Side-chain edits in a minibinder against the Ravarandavirus terminase small subunit

The target, the terminase small subunit from Ravarandavirus or possibly one domain of it, has the sequence: MPKKIHLELIDLQAADMIARGRSREEVIRHFGKSKGWLEGLFKRQEFVDQVDTCRKNYMASIQQATQQNIFEDIQYSREKTRELRNVLMDLSIEMLGKSHSAITTITDDEIEALSPMQKAQFAKMSAEVAEKAISLNDQVLGLAKLQKSMEEIQKLGGFGNYAAITVPAEVSE

The starting design is a 65-residue minibinder of three helices: MVEELRDLQRRFAKSDDADEMIELAREIKDIVKEMDGDDIVDQTLEFIDLLIKVLEFYNEISKRR

Predicted complex (target, then binder):
């Protein structure tokens, strides 16, 4: 009775099939062998060890593939979010710039003719627009475009000029 | 959707009529409402609402001229 230490090719293939979750009956049918043949293999420690090795390798490959799929899903989601933010930032910059251009056609005389309530309302709206523009700037990687637009608006007096006009000062001395 | 938004944005930028600008801004707002984005969409909608209020104020002043 030779004590074979080495597994035959068919034994290695059977170990791999078992490690991947195939039933013993499936393995027996696949190789055209007997139930006794496979039972005999499971009595050999080198076969049990080979199944364990195949299982470790198989589980490692599944874990690697799963990690790759998760990484790809994260990258896709990040790209979509960045595209949306760029579209909405470009929109916000254009609408802000155009609205500012319209507002700057209001003369100082027209502003001074506003009621105290209208002046307060205009100051509040101007402050809210400036605050929201800064908040949007903090959230988007396209910050250079919004920062440039805000700098241009501030150089031209921006919405801040209207806010200063509409807040009653304390007694001027 | 983006193509329609860009068309409205271009028309808004070229308009000299406050009533038209306000209507275009409302159409832009309606498209942005349908976008599938969480925080940035909501903040953009708030910003457009503020700009519409500013444009309505401007429209009242300009009609007194």
């Amino acid at each position: 009775m030779p004590k074979k230490i080495h597994l035959e090719l068919i034994d290695l293939q059977a170990a791999d099939m078992i490690a991947r979750g195939r039933s013993r009956e499936e393995v027996i049918r696949h190789f055209g062998k007997s139930k006794g043949w496979l039972e005999g293999l499971f009595k050999r420690q080198e076969f049990v060890d080979q199944v364990d090795t195949c299982r470790k390798n198989y589980m490692a490959s599944i874990q690697q593939a799963t990690q790759q799929n998760i990484f790809e899903d994260i990258q896709y989601s990040r790209e979509k979010t960045r595209e949306l933010r760029n579209v909405l930032m470009d929109l916000s910059i254009e609408m802000l710039g155009k609205s500012h251009s319209a507002i700057t056609t209001i003369t100082d005389d027209e502003i001074e003719a506003l009621s105290p309530m209208q002046k307060a309302q205009f100051a509040k709206m101007s402050a809210e627009v400036a605050e929201k523009a800064i908040s949007l700037n903090d959230q988007v990687l396209g910050l250079a475009k919004l920062q440039k637009s805000m700098e241009e608006i501030q150089k031209l007096g921006g919405f801040g000029n209207y806010a200063a006009i509409t807040v009653p000062a304390e007694v001027s001395e | 959707m983006v193509e329609e938004l860009r068309d409205l944005q271009r028309r808004f930028a070229k308009s000299d009529d406050a009533d038209e600008m306000i209507e275009l801004a409302r159409e832009i707002k309606d498209i942005v409402k349908e976008m599938d984005g969480d925080d940035i969409v909501d903040q953009t909608l708030e910003f457009i609402d503020l700009l519409i209020k500013v444009l309505e104020f401007y429209n009242e002043i300009s009609k007194r001229r």

The site is a largely helical stretch of the target, where nonpolar residues such as L88, L91, M95 and M125 lie among charged ones such as E94, K98 and K132. Below, residues numbered up to 65 are the binder's, and all higher numbers are the target's. Every structure and binding outcome described here is computed, not measured. Each candidate is built on, and compared with, the best design so far, called the baseline.

The first candidate combines Q9->Y, F12->Q, T44->S and R65->Y. In the starting design, Q9 rests against L91 and E94, F12 against M95 and K98, and T44 against L88, while R65 bonds to E110 and the T105 backbone. The edits leave a weaker binder, by prediction. Y9 keeps only L91, Q12 only M95, S44 hardly reaches the target and Y65 disengages. Contact thins at every edited position, so none can be singled out.

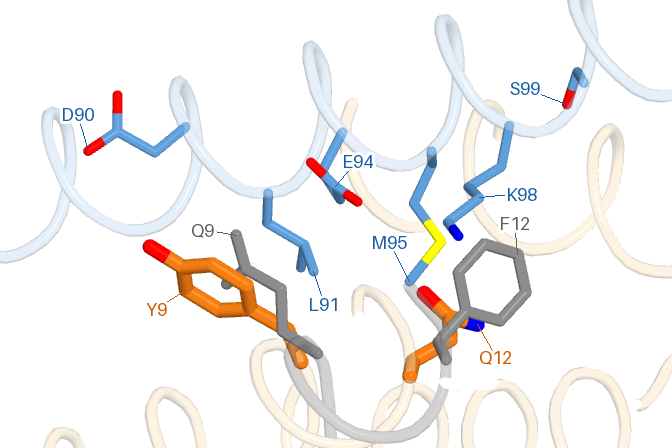
Q9->Y and F12->Q near L91, E94, M95 and K98, with old side chains in gray, new ones in orange and target residues in blue. These views use one predicted model apiece and draw its polar contacts as dashes; only those that persist from model to model count as bonds in the text.

Next come F12->W, K14->D, L55->H and R65->Y. F12 lies against M95 and K98, K14 grazes K98, L55 touches S99, and R65 holds T105 and E110. This variant is predicted to lose much affinity. W12 keeps its partners and H55 adds a hydrogen bond to S99, but Y65 again disengages. The lost salt bridge may contribute, as may crowding by the larger rings.

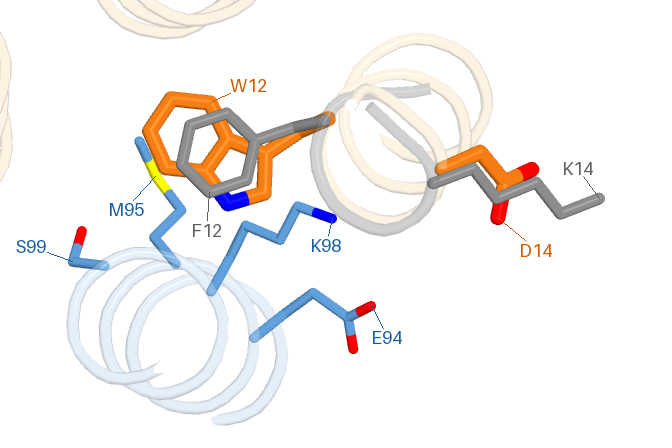
F12->W and K14->D near E94, M95, K98 and S99.

E46->D, V54->F, L55->A and F57->L all fall in the third helix. E46 pairs with K132, V54 touches I103, L55 touches S99, and F57 covers L114, F122 and M125. Following these edits, the binder is expected to bind less tightly. D46 keeps the salt bridge and F54 reaches widely, but A55 loses contact and L57 retains only F122. Added bulk at 54 apparently does not make up for trimming its neighbours.

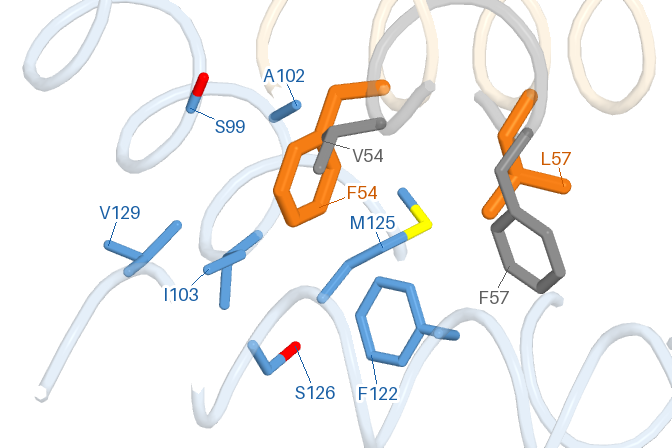
V54->F and F57->L near S99, I103, F122 and M125.

Q43->E alters a third-helix residue that hydrogen-bonds to Q139. The computed verdict is an equivalent binder, and the baseline stands. E43 only brushes Q139, which suggests that this peripheral bond contributes little.

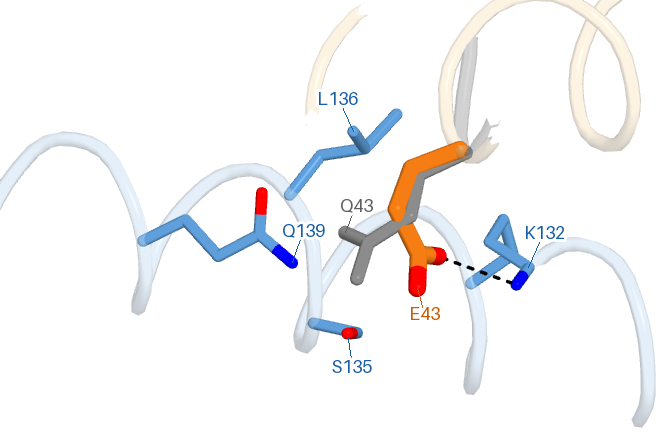
Q43->E near K132, L136 and Q139.

Y58->F removes the hydroxyl from a ring that lies against A102, I103 and I106 and hydrogen-bonds to T105. It would seem from the model that affinity stays where it was, and Y58 is retained. F58 still contacts T105 and I106, so the hydroxyl appears dispensable.

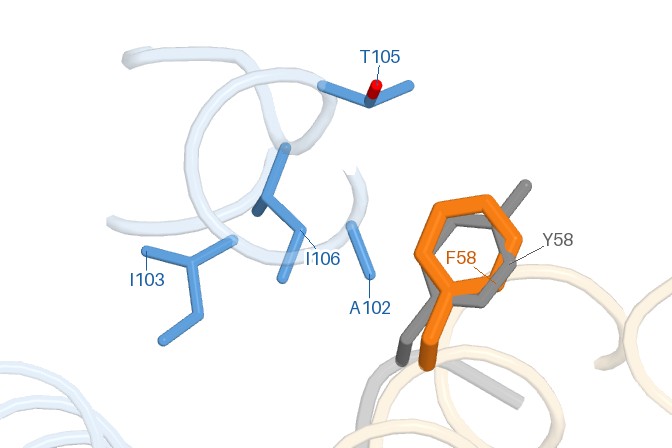
Y58->F near A102, I103, T105 and I106.

L51->K changes a residue in the middle of the third helix that contacts M95, L96 and V129. The edit leaves a far weaker binder in the prediction, which no longer settles on a reliable complex. The likely cause is a charge placed among nonpolar side chains, where it must shed water without gaining a partner.

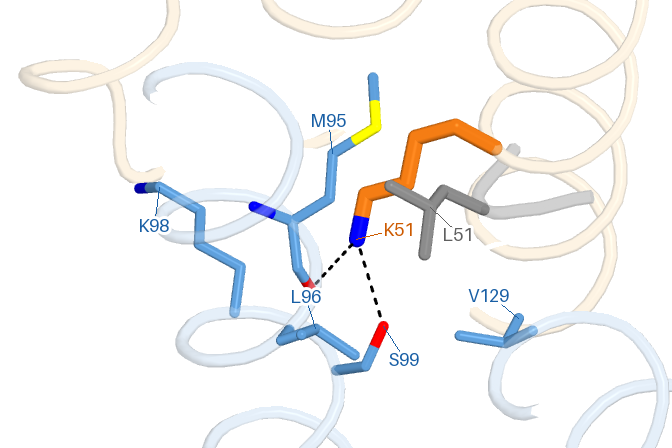
L51->K near M95, L96 and V129.

V41->I enlarges a residue near the start of the third helix that just brushes L84 and L88. The variant is predicted to gain affinity, and it becomes the baseline. I41 itself only skims L88, so its own contacts do not explain the gain. Elsewhere, V2 now meets E83 and L84 and R6 meets V87, while several contacts, including the D16 salt bridge to K98, lapse. The extra methyl group may subtly reseat the first helix.

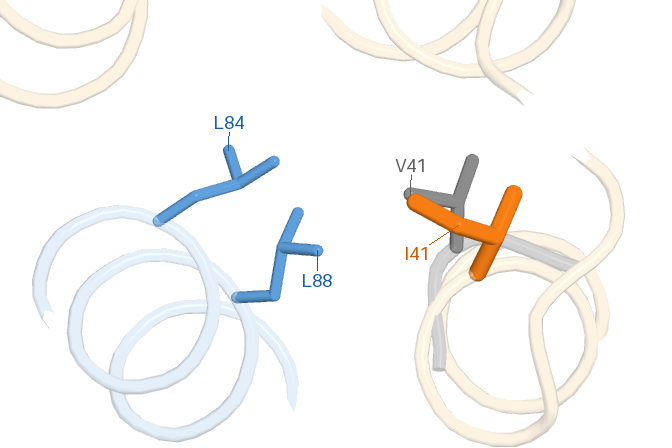
V41->I near L84 and L88.

K53->R replaces a third-helix lysine that lies along M125 and pairs with E128. Following the edit, the binder is expected to bind about as tightly as the baseline, which is kept. R53 preserves the salt bridge without the M125 contact, so either positive side chain seems to serve.

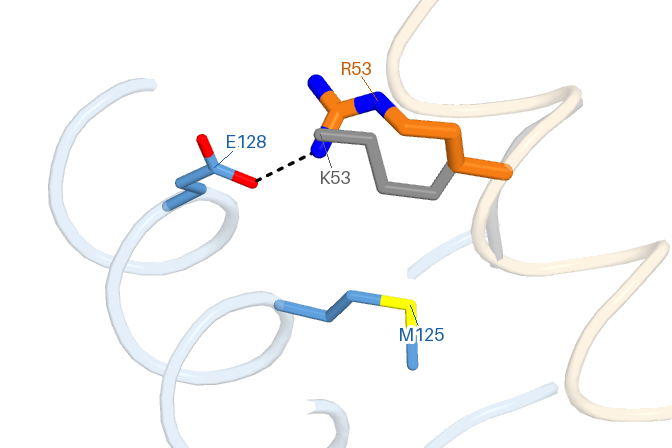
K53->R near M125 and E128.

A13->N affects the first helix, where A13 sits against E94 and its backbone hydrogen-bonds to K98. The computed verdict is a severely impaired binder. N13 keeps both interactions and adds a hydrogen bond to E94, but R6 loses its salt bridge to D90 and V2 leaves L84. A larger polar group at this close approach may displace the helix, at a cost the new bond cannot repay.

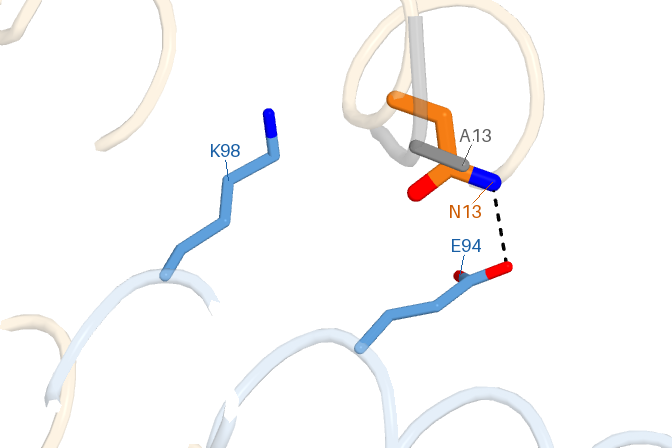
A13->N near E94 and K98.

V2->T swaps a methyl for a hydroxyl at the start of the first helix, where V2 touches E83 and L84. It would seem that the edit lowers predicted affinity. T2 makes no lasting contact with the target. Since the two side chains are similar in shape, the loss probably reflects the hydroxyl's poor match to L84.

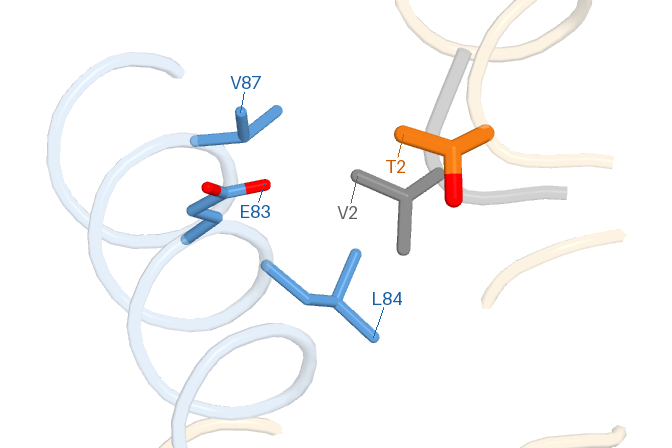
V2->T near E83, L84 and V87.

The next candidate carries L5->F, Q43->R, F47->L and I61->R. L5 skims the patch from L84 to L91, Q43 bonds to Q139, F47 contacts S92, L96 and K132, and I61 touches L114. Together the edits leave a much weaker modelled binder. F5 engages its patch more fully and R61 pairs with E110, but R43 loses its bond, L47 loses L96, and the binder shifts on the target. That shift, which pulls V2 and R6 from their partners, may outweigh the local gains.

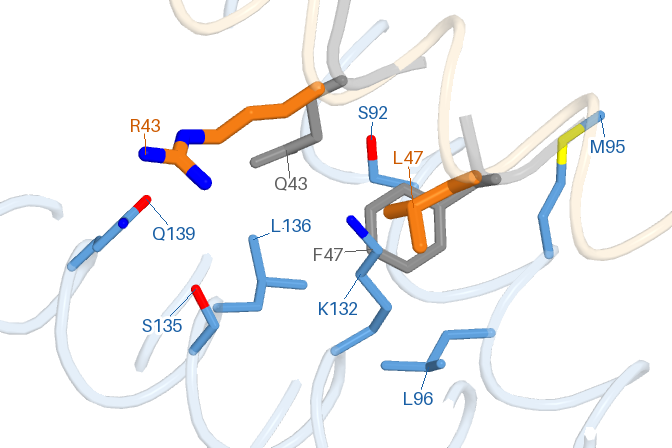
F47->L and Q43->R near S92, L96, K132 and Q139.

V2->I, L51->Y, V54->Y and R64->T are tried together. V2 touches E83 and L84, L51 now contacts M95, K98 and S99, V54 contacts S99, I103 and M125, and R64 grazes Q118. The variant is predicted to lose a great deal of affinity, and no dependable binding arrangement emerges. Two tyrosines a helical turn apart plausibly overfill the centre of the interface, although neither is tested alone.

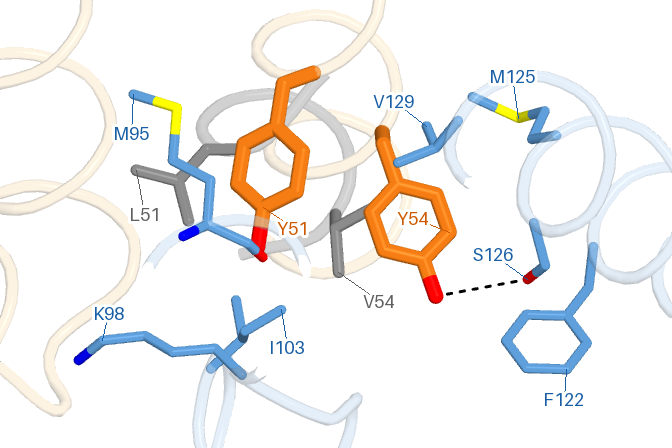
V54->Y and L51->Y near M95, I103, M125 and V129.

Q9->H, M21->E, F47->M and S62->K span all three helices. Q9 touches D90 and L91, M21 touches K98, F47 contacts S92, L96 and K132, and S62 has no stable partner. Following these edits, the binder is expected to bind more tightly, and all four enter the baseline. H9 adds a hydrogen bond to E94, E21 forms a salt bridge with K98, and the flexible M47 reaches M95 while keeping the old partners. K62 pairs with E110 and bonds to the T105 backbone. Better matching of the charged rim is a plausible reason, but the credit cannot be divided.

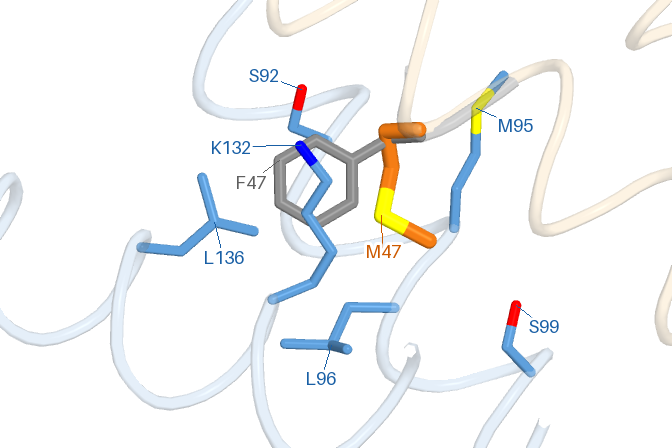
F47->M near S92, M95, L96 and K132.

E46->I, I48->Y, V54->Q and Y58->W return to the third helix. E46 pairs with K132, I48 touches M95, V54 contacts S99, I103 and M125, and Y58 contacts A102 and T105. The computed verdict is a greatly impaired binder, with no trustworthy placement on the target. The set removes a salt bridge, puts an amide in a mostly nonpolar spot and enlarges two contact residues, and any of these could be responsible.

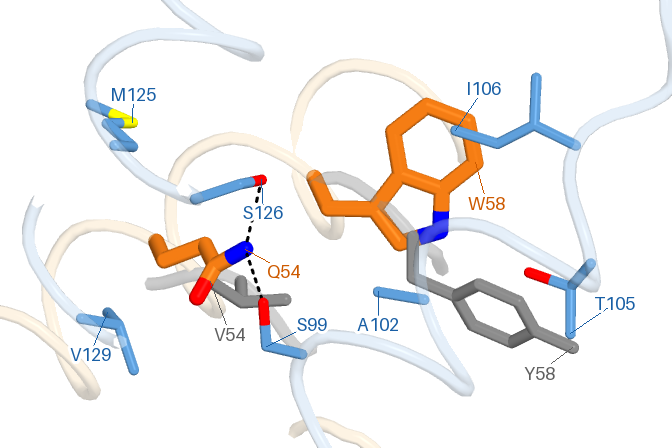
V54->Q and Y58->W near S99, A102, T105 and M125.

K14->A shortens a residue at the end of the first helix that has no lasting target contact in this baseline. It would seem that predicted affinity is unchanged, and the edit is not adopted. A14 is equally detached, consistent with a position outside the interface.

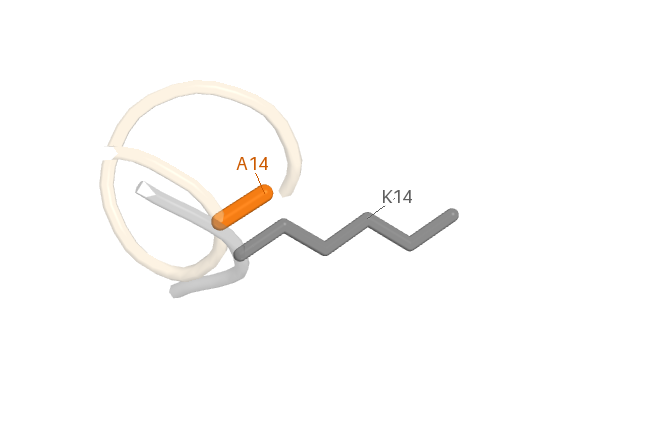
K14->A, with no target residue close enough to be drawn.

Another candidate joins H9->W, Q43->S, E46->K and V54->T. H9 lies against D90 and L91 and bonds to E94, Q43 bonds to Q139, E46 pairs with K132, and V54 contacts S99, I103 and M125. The edits are predicted to leave a weaker binder. S43 hydrogen-bonds to K132 and Q139, and T54 to S99, but W9 loses the E94 bond and K46 disengages. Reversing the charge beside K132 is a likely contributor.

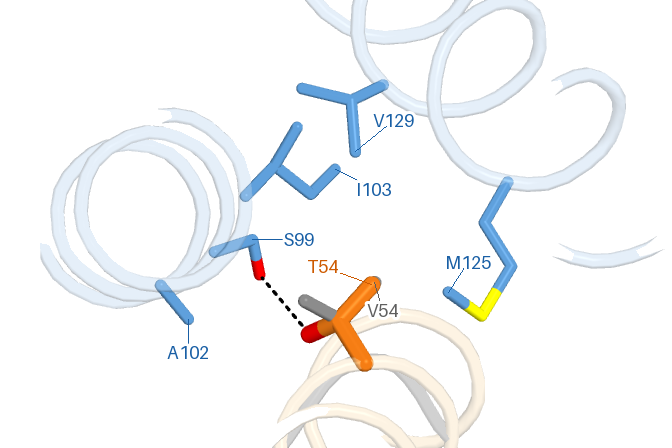
V54->T near S99, I103 and M125.

F12->L replaces the first-helix ring that covers E94, M95 and K98. The variant is predicted to keep roughly the affinity of the baseline, which stays in place. L12 loses M95 but still meets E94 and K98, and its backbone bonds to K98. An aromatic ring therefore appears unnecessary here.

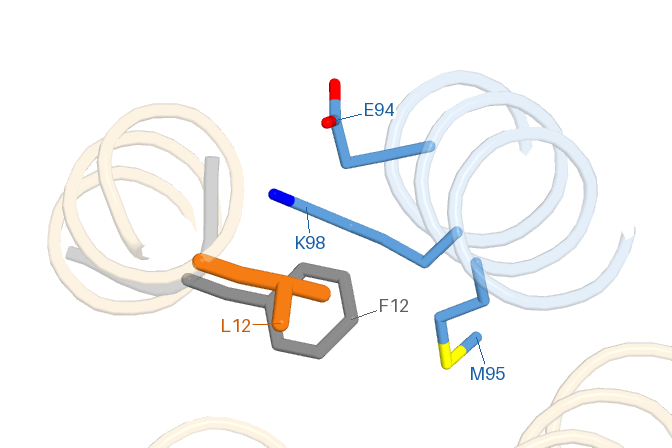
F12->L near E94, M95 and K98.

L5->K, A13->G, E21->D and D38->S come as a group. L5 contacts V87 and L91, A13 touches E94, E21 pairs with K98, and D38, in a loop, pairs with R85. Following these edits, the binder is expected to bind far less tightly. D21 keeps its salt bridge, but K5 and G13 scarcely reach the target and S38 loses R85. Lost nonpolar contact, a lost charge pair and glycine's tendency to loosen helices may all contribute.

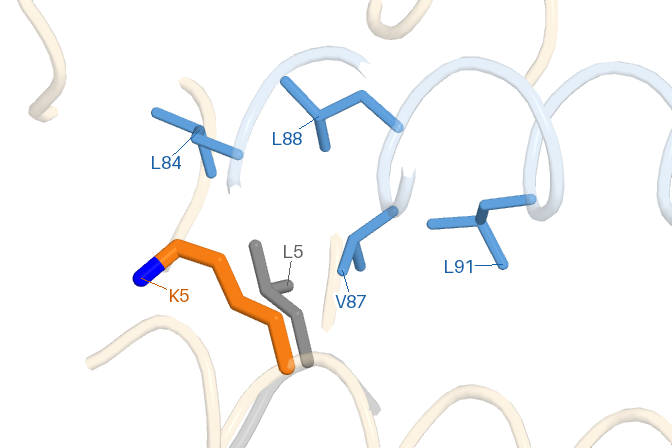
L5->K near L84, V87, L88 and L91.

I61->V trims a residue near the end of the third helix that touches E110 and L114. The computed verdict is an equivalent binder, so I61 remains. V61 keeps E110 and trades L114 for I106, suggesting that this edge accommodates either branched side chain.

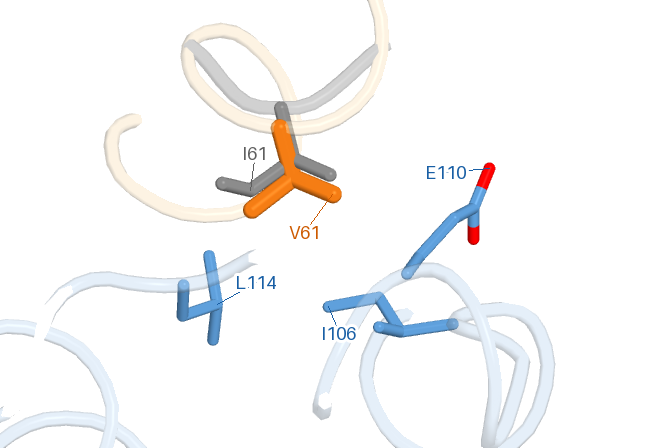
I61->V near I106, E110 and L114.

The best design overall carries Q9->H, M21->E, V41->I, F47->M and S62->K. It is predicted to bind far better than the starting design, with a confidently modelled interface. Its sequence is: MVEELRDLHRRFAKSDDADEEIELAREIKDIVKEMDGDDIIDQTLEMIDLLIKVLEFYNEIKKRR

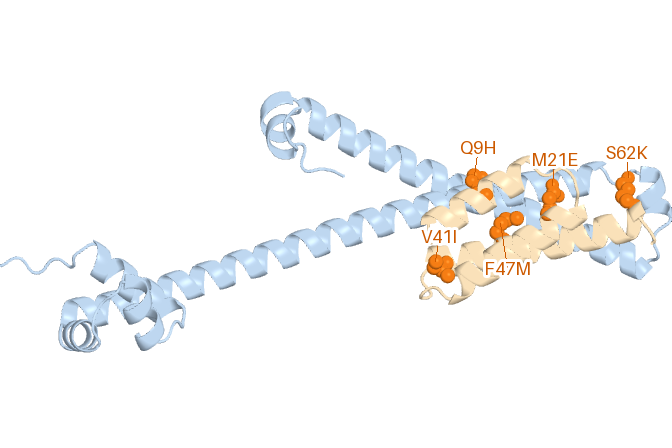
The whole final complex, with the target in pale blue, the binder in pale orange and side chains that differ from the start as orange spheres.

The predictions favor a binder that lays a continuous nonpolar face along this target. The third helix supplies most of it, with M47, I48, L50, L51 and V54 covering the region around M95, L96, I103 and V129, and the rings of F57 and Y58 extending toward F122 and T105. V2, L5, F12, I28 and I40 cover the stretch from L84 to M95. The clearest single-edit evidence supports a nonpolar side chain at 51, a small one at 13, valine over threonine at 2, and isoleucine over valine at 41. Valine also seems the safest choice at 54, although its replacements are only tested in groups.

Around this face, the predictions favor complementary polar groups: acids at 21, 38 and 46 for K98, R85 and K132, bases at 53 and 62 for E128 and E110, and histidine at 9 for E94. The evidence for these comes mostly from combined edits. Positions 12, 14, 43, 53, 58 and 61 tolerate the modest single changes tried. The models argue against burying a charge at 51 and, less directly, against crowding the middle of the third helix with large rings or removing the charge pairs at the rim. An added hydrogen bond or salt bridge is not enough to raise predicted affinity when it comes at the expense of the surrounding fit.